# Nanobody designs against the universal stress protein of Thermodesulforhabdus norvegica

Target sequence: MEDRILAVINGKELLRETLVRACEFAARTSAAVLVLVVLQEDSDCLLESEIRSRIEPLIDEQRLNGINVEYFIVWGDVRREVIRFIVEHNVNSVVWPFVENEEILSAAVQVQRVTGCRVEFVRSRMKQ

Starting nanobody, numbered sequentially along its chain: QVQLQESGGGLVQAGGSLRLSCAASERSSDISSMGWFRQAPGREREFLAQIILVIDYPYYAESVKDRTTISRDNAKNTVYLEMNNLNADDTGIYFCAAGRVRRLGQEDSFRYWGQGTQVTVSS

Predicted structure:
Amino acid sequence: MEDRILAVINGKELLRETLVRACEFAARTSAAVLVLVVLQEDSDCLLESEIRSRIEPLIDEQRLNGINVEYFIVWGDVRREVIRFIVEHNVNSVVWPFVENEEILSAAVQVQRVTGCRVEFVRSRMKQ
Amino acid sequence: QVQLQESGGGLVQAGGSLRLSCAASERSSDISSMGWFRQAPGREREFLAQIILVIDYPYYAESVKDRTTISRDNAKNTVYLEMNNLNADDTGIYFCAAGRVRRLGQEDSFRYWGQGTQVTVSS
């Protein structure tokens, strides 16, 4: 019923850029934003804590700007967890970090093929 | 063209179980989920179960989830429906369906349909 935009976070790279881009889309479309952090099973608790400390101020800022946004952390394979999340939360479109990691980029292609969601990649403008 | 073939229907005694199978004739890029529906005489077709193939994720209608299992055999392009503790209300035509998944349990997400297999539960 309500449009839902998913921001996929698979680490610290492009975390802010991906979250903010999803919120920019939501501002134009009145959609809700769901932020999904997918950590590998062998990640230590320091990484989770660091991710939370980066995400929470960004979410607070976006909420002050009127964006309906919340985040979730799961552990597992990025392709599996993102597909599961999309179908469980009726996600319409996905914002994905364009990181130099074949497994992560291949997962985005698979997500699009399986779910039919539109996938937008976010890149760093400062990397040349 | 993708064709779906159900098998395993027939007469079952009340309290018994059924095991249906559905074989897809080929893989297709627009099939990411397969599922089962049924239609009792004079009633509208109802959703029972579906499975998201690549992640092996089952989803069930609330009315049957306690006694129903959907599974797949990846090597054979085949999905199975097992339902236990049958009663007369389970009588009907059971259809296999395949398509993309966006919203779970939605009939209009399934592009391909089998011809159906009759299941009759005797008391």

All structures and outcomes here are unverified predictions from a structural model, not measurements.

## Round 1: Ile52Lys, Val54Asn, Arg103Tyr

In the starting binder, CDR2 residues Ile52 and Val54 packed against target Val87 and Val114, respectively, and CDR3 residue Arg103 lay against target Asn90. The triple mutant showed diminished predicted binding and had no reliable pose. Polar side chains may have suited the two target valines poorly, though no edit was tested alone.

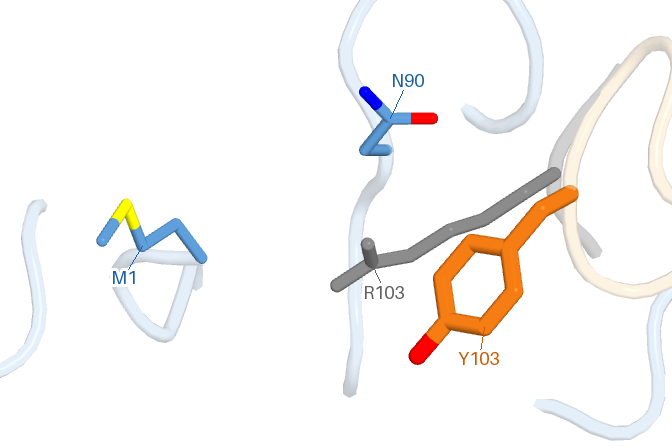
Arg103Tyr overlaid on the earlier pose near target Met1 and Asn90, with the old side chain gray, the new one orange and target residues blue. Only one of the repeated predictions is pictured each time, with dashes for its possible hydrogen bonds; only those that persist from model to model count as bonds in the text.

## Round 2: Ile52Ser

This edit changed only Ile52, which rested on target Val87. The predicted verdict was an impaired binder. The model could not place it confidently, probably because a small, polar serine cannot replace isoleucine's hydrophobic contact.

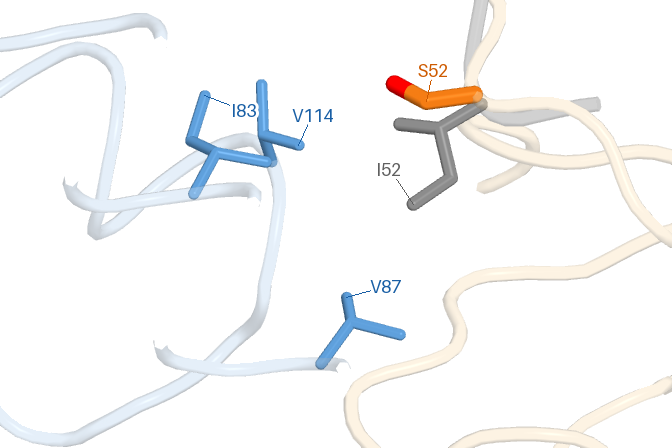
Ile52Ser with target Ile83, Val87 and Val114.

## Round 3: Ile55Trp, Arg103Val, Leu104Tyr

Ile55 in CDR2 packed against target Arg80, Ile83 and Arg84, and its backbone hydrogen-bonded to Arg80. In CDR3, Arg103 touched target Asn90 and Leu104 touched target Val87. Predicted binding went down, and no dependable pose emerged. Two bulky aromatics may have crowded the target helix, but the edits could not be judged separately.

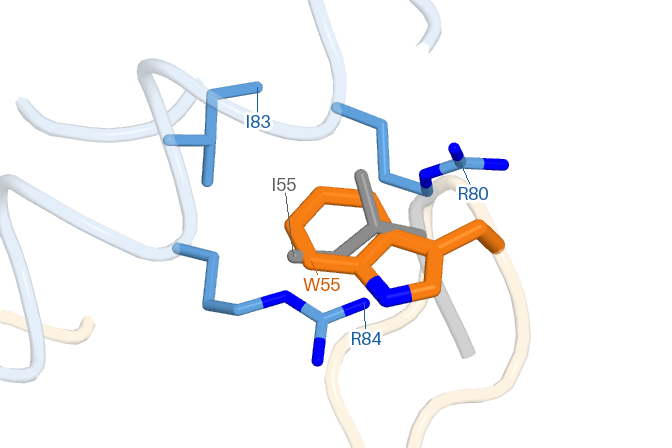
Ile55Trp with target Arg80, Ile83 and Arg84.

## Round 4: Ile52Trp, Ile55Thr

Between them, these CDR2 isoleucines covered target Arg80, Ile83, Arg84 and Val87. Modelled binding was diminished, and the docking became uncertain. Tryptophan may have been too large, threonine too small and polar, or both.

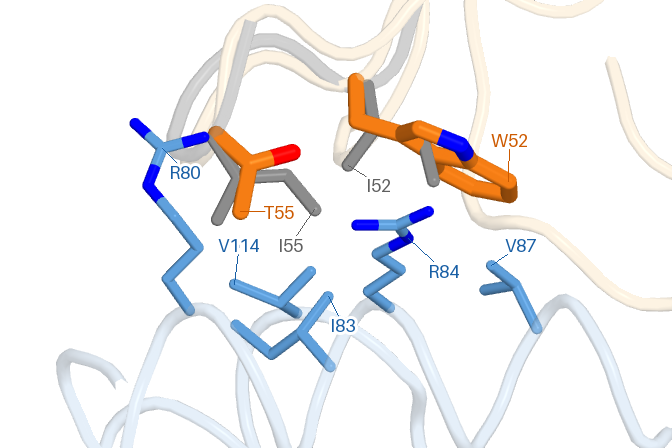
Ile52Trp and Ile55Thr overlaid on the earlier pose, with target Arg80, Ile83, Arg84, Val87 and Val114.

## Round 5: Ser32Glu, Ile52Phe, Arg102Lys

Ser32 in CDR1 packed on target Val114 and hydrogen-bonded to its backbone. Ile52 met target Val87, and Arg102 in CDR3 bonded to the backbone of target Gly116. The variant was predicted to be a weaker binder and lacked a trustworthy pose. Any of the edits could have contributed; glutamate, for example, cannot donate a hydrogen bond as serine does.

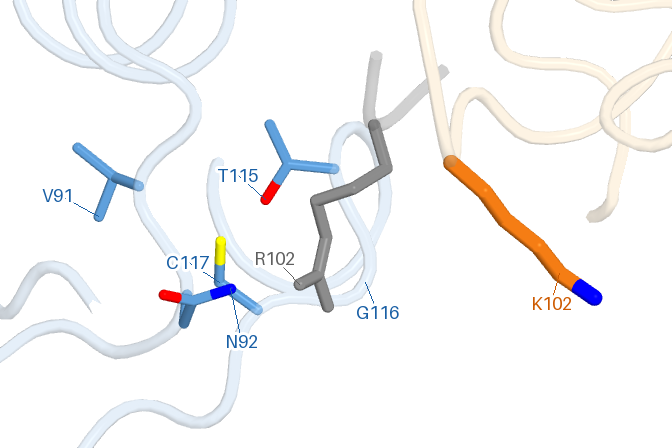
Arg102Lys overlaid on the earlier pose, near target Thr115, Gly116 and Cys117.

## Round 6: Ile52Gly

This edit removed the binder side chain that lay on target Val87. The computed call was that binding fell, so the starting design remained the running best. No convincing pose was found. As with serine, the likely cause was lost hydrophobic packing, perhaps compounded by glycine's flexibility.

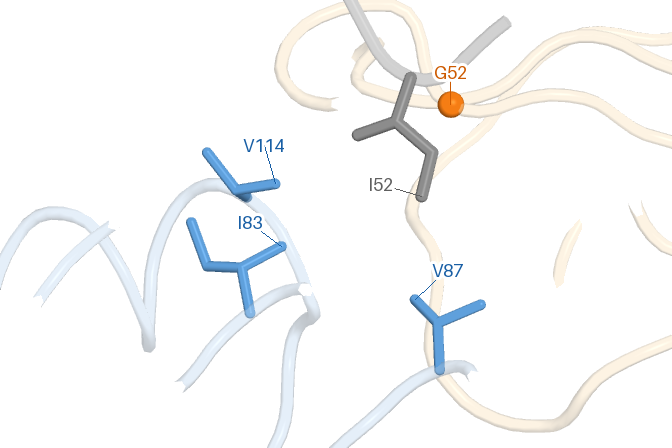
Ile52Gly with target Ile83, Val87 and Val114.

## Round 7: Ser32Thr, Val54Ala

Binder residues Ser32 and Val54 both packed against target Val114, with Ser32 also bonding to its backbone. Predicted binding was greatly enhanced, and both edits entered the running best.

Thr32 kept serine's hydrogen bond and packing. Ala54 gave up steady contact with target Val114 but made a backbone hydrogen bond to target Arg79, while binder Arg100 gained packing on target Thr115. Threonine's extra methyl may have fitted the valine better, and the smaller alanine may have let CDR2 settle closer. Neither edit could be credited alone.

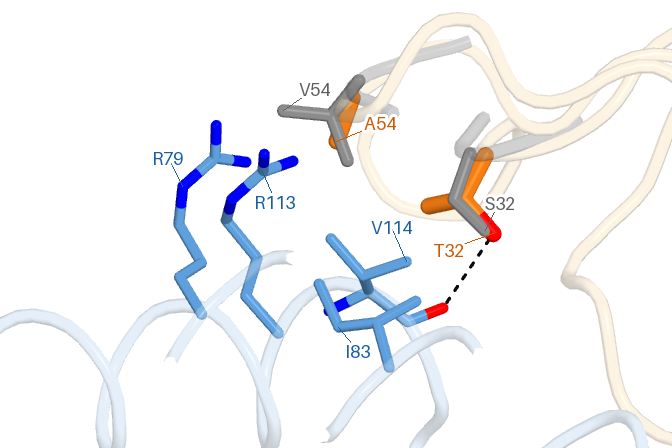
Ser32Thr and Val54Ala with target Arg79, Ile83, Arg113 and Val114.

## Round 8: Tyr57Gly, Arg103Gln

Tyr57 in CDR2 packed on target Arg84 and hydrogen-bonded to target Glu88, while Arg103 touched target Asn90. The modelled verdict was a poorer binder, and the pair was dropped.

Gln103 still reached target Asn90, but Gly57 made no lasting contact. New packing by binder Ala54 on target Val114, and by binder Tyr59 on target Val87 and Glu88, did not compensate. Losing the tyrosine's ring and hydroxyl was the likelier cause, although it was not isolated.

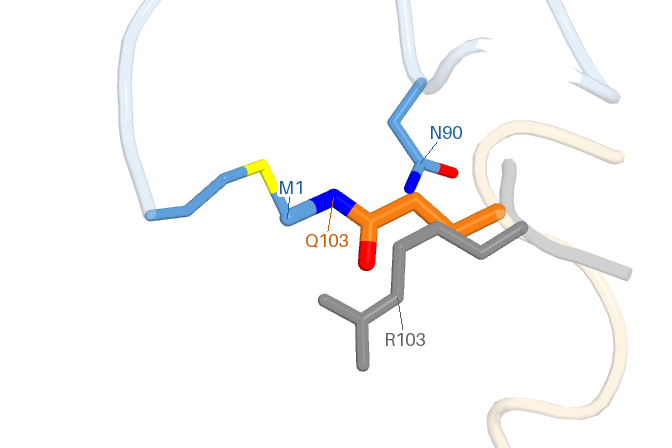
Arg103Gln with target Met1 and Asn90.

## Round 9: Ser109Asp

Ser109 in CDR3 had no steady contact with the target. Predicted binding went up, and Asp109 joined the running best. The aspartate made no steady contact either, so the contacts did not explain the gain. An effect on loop shape or overall charge was possible.

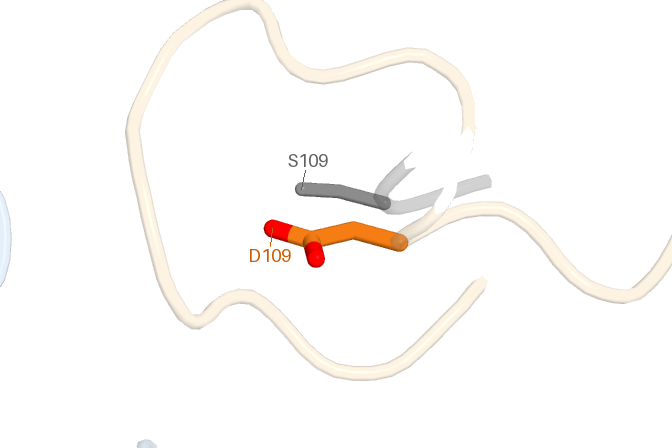
Ser109Asp, with no target residue close enough to draw.

## Round 10: Arg111Lys

Arg111, also in CDR3, did not engage the target. Modelled binding was roughly preserved, and the edit was not kept. Lys111 likewise stayed clear, and binder Ile55 lost its packing on target Arg84 at no evident cost. Swapping positive residues away from the interface seemed to matter little.

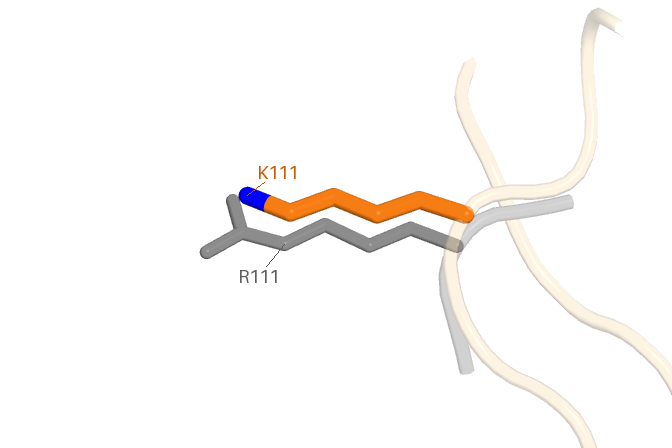
Arg111Lys, with no target residue in drawing range.

## Round 11: Ile31Val

Ile31 in CDR1 had no persistent target contact. The variant was predicted to be an about equivalent binder, leaving the running best unchanged. Val31 made no such contact either, so the missing carbon probably cost the interface nothing.

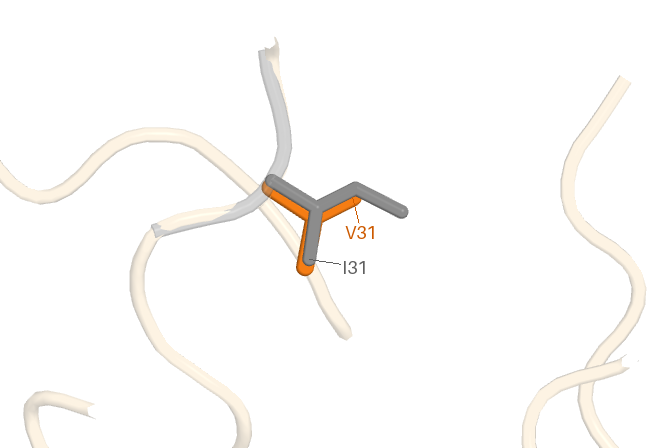
Ile31Val, with no target residue near enough to show.

## Round 12: Arg100Tyr, Val101His, Arg102Tyr

In CDR3, Arg100 hydrogen-bonded to the backbone of target Arg113 and packed on target Thr115. Val101 rested on target Val87, while Arg102 by now only grazed target Val87 and Thr115. Predicted binding was sharply down, with no credible pose. Three consecutive rings, replacing two positive charges and a compact valine, may have been more than the loop could accommodate.

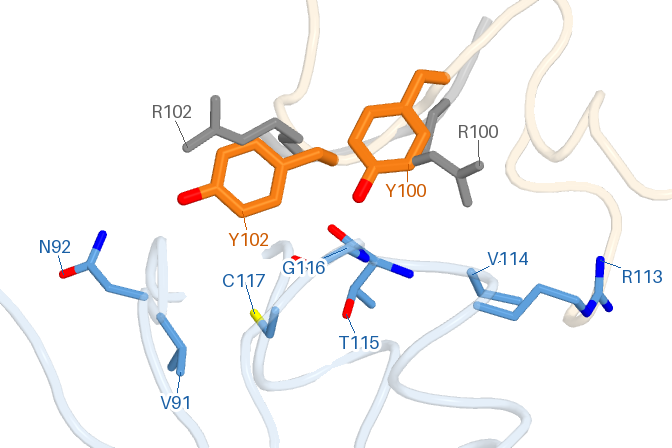
Arg100Tyr and Arg102Tyr near target Arg113, Val114, Thr115 and Gly116.

## Round 13: Arg102Phe, Leu104Tyr

Binder Arg102 brushed target Val87 and Thr115, and Leu104 packed on target Val87 and Glu88. Computed binding was greatly diminished, and both edits were discarded.

Phe102 made only glancing contact with target Ile86, Val87, Asn90 and Thr115. Tyr104 kept the contact with target Val87 but lost Glu88. The rings apparently added bulk without useful packing, though their separate effects were unknown.

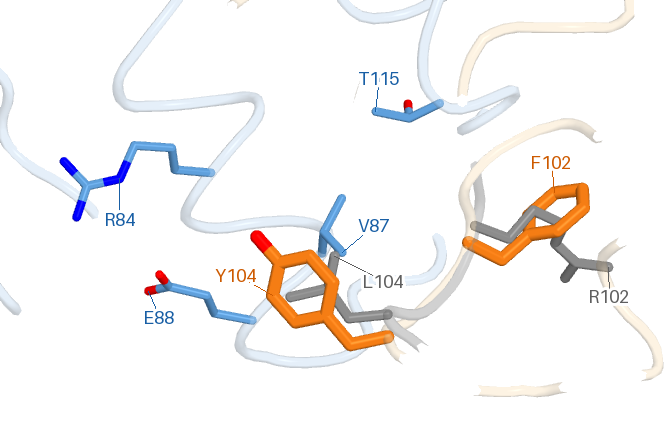
Arg102Phe and Leu104Tyr with target Arg84, Val87, Glu88 and Thr115.

## Round 14: Arg100Tyr

This edit changed only Arg100, which bonded to the backbone of target Arg113 and lay on target Thr115. The predicted verdict was a much weaker binder, and the arginine stayed.

Tyr100 hydrogen-bonded to the backbone of target Gln112, Arg113 and Gly116 and packed on Arg113, Thr115 and Gly116, while binder Tyr57 gained packing on target Glu88. However, binder Val101 lost target Val87, and binder Arg103 lost target Asn90. The ring may have won local contacts by displacing the rest of CDR3. Arginine's charge may also have suited the exposed carbonyls at the end of this target helix.

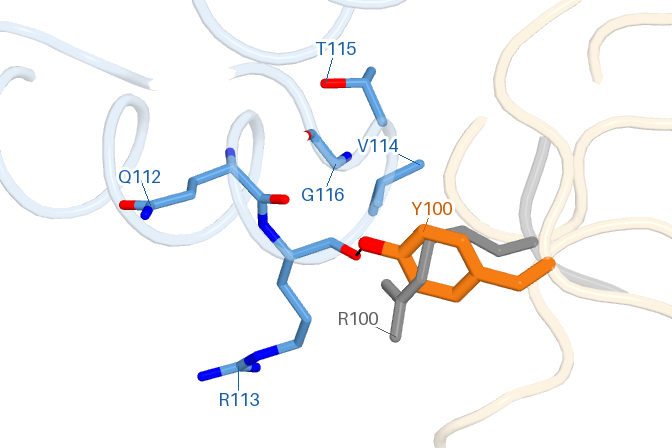
Arg100Tyr with target Gln112, Arg113, Val114, Thr115 and Gly116.

## Round 15: Ile52Tyr, Arg100Glu

Binder Ile52 covered target Val87, and Arg100 engaged target Arg113 and Thr115. Modelled binding fell steeply, and the pose became unreliable. Tyrosine may have been too bulky at position 52, and glutamate may have been repelled by the backbone oxygens near position 100. Either could have been responsible.

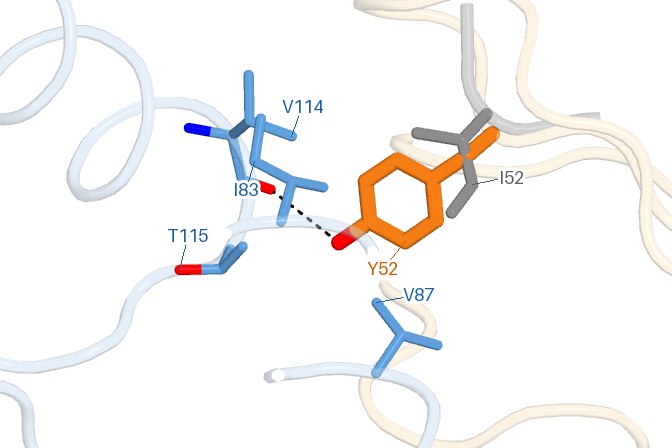
Ile52Tyr with target Ile83, Val87, Val114 and Thr115.

## Round 16: Ser29Pro, Asp30Glu, Ser33Gln

None of these CDR1 residues held a steady target contact. Predicted binding was enhanced, and all three edits passed into the running best.

The new residues also stayed off the target, but binder Val101 gained packing on target Val114. The benefit was probably indirect, perhaps from proline stiffening the loop, though no single edit could be credited.

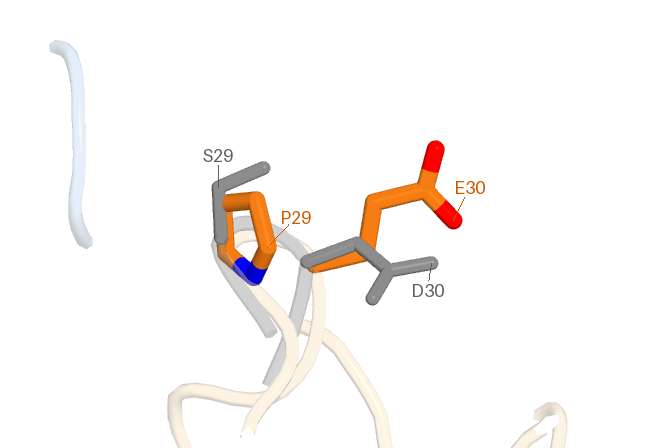
Ser29Pro and Asp30Glu, with no target residue close enough to draw.

## Round 17: Tyr57Lys, Val101Phe

Binder Tyr57 engaged target Arg84 and Glu88, and Val101 bridged target Val87 and Val114. The variant was predicted to be a severely impaired binder and could not be docked with confidence. Lysine may have been repelled by target Arg84, or phenylalanine may have overfilled the space between the valines.

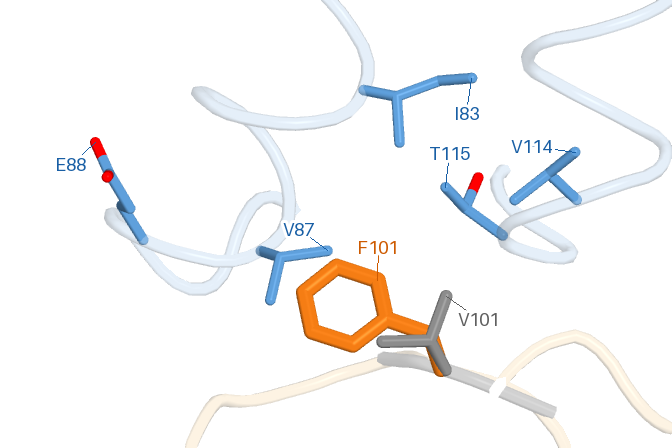
Val101Phe overlaid on the earlier pose, with target Ile83, Val87, Glu88, Val114 and Thr115.

## Round 18: Thr32Asn, Ala54Ile, Ile55Val

Binder Thr32 bonded to target Val114, and both it and Ala54 packed on that residue. The backbones of Ala54 and Ile55 bonded to target Arg79 and Arg80, respectively, and Ile55 packed on target Arg80, Ile83 and Arg84. Expected binding was far down, and no secure pose remained. Restoring bulk at position 54 may have pushed CDR2 away, but the other edits could also have disturbed the fit.

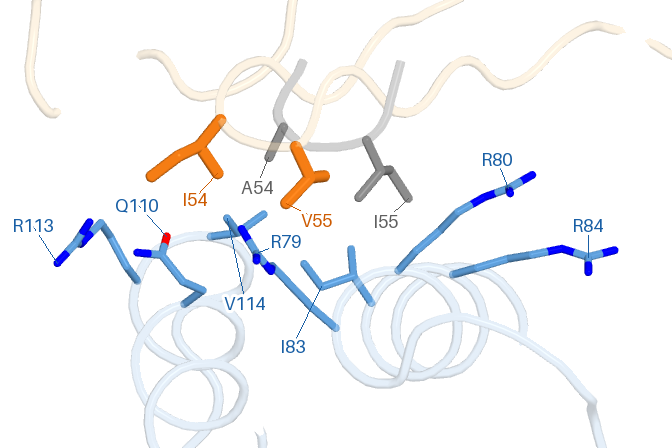
Ala54Ile and Ile55Val with target Arg79, Arg80, Ile83, Arg84 and Val114.

## The best design

The best design came from round 16 and carried Ser29Pro, Asp30Glu, Ser32Thr, Ser33Gln, Val54Ala and Ser109Asp. It was predicted to bind far better than the start, with a confidently modelled interface.

Its sequence: QVQLQESGGGLVQAGGSLRLSCAASERSPEITQMGWFRQAPGREREFLAQIILAIDYPYYAESVKDRTTISRDNAKNTVYLEMNNLNADDTGIYFCAAGRVRRLGQEDDFRYWGQGTQVTVSS

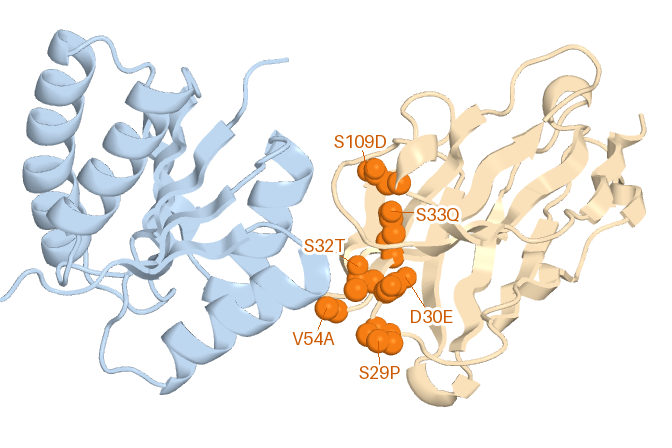
The whole final complex, with the target pale blue, the binder pale orange and side chains that differ from the start as orange spheres.

## What this target wants from a binder

The predictions favored compact aliphatic side chains against the target's helical patch of Ile83, Val87 and Val114, supplied by binder Ile52, Ile55, Val101 and Leu104. Shrinking Ile52 was enough to weaken predicted binding, and every variant with a ring at one of these positions fared worse, though always alongside other edits.

Around that patch, the model favored a small hydroxyl-bearing residue at binder position 32 for the backbone of target Val114, paired with alanine at 54, whose backbone reached target Arg79. It also favored keeping binder Tyr57 for target Arg84 and Glu88, and binder Arg100 for the backbone of target Arg113. Binder Arg103 covered target Asn90, a contact glutamine could also make.

The predictions argued against bulky aromatics at the CDR3 contact positions, even where they added local contacts, and against stripping the side chains at binder positions 52 and 57. Further predicted gains came from CDR1 and CDR3 residues that had no steady contact with the target.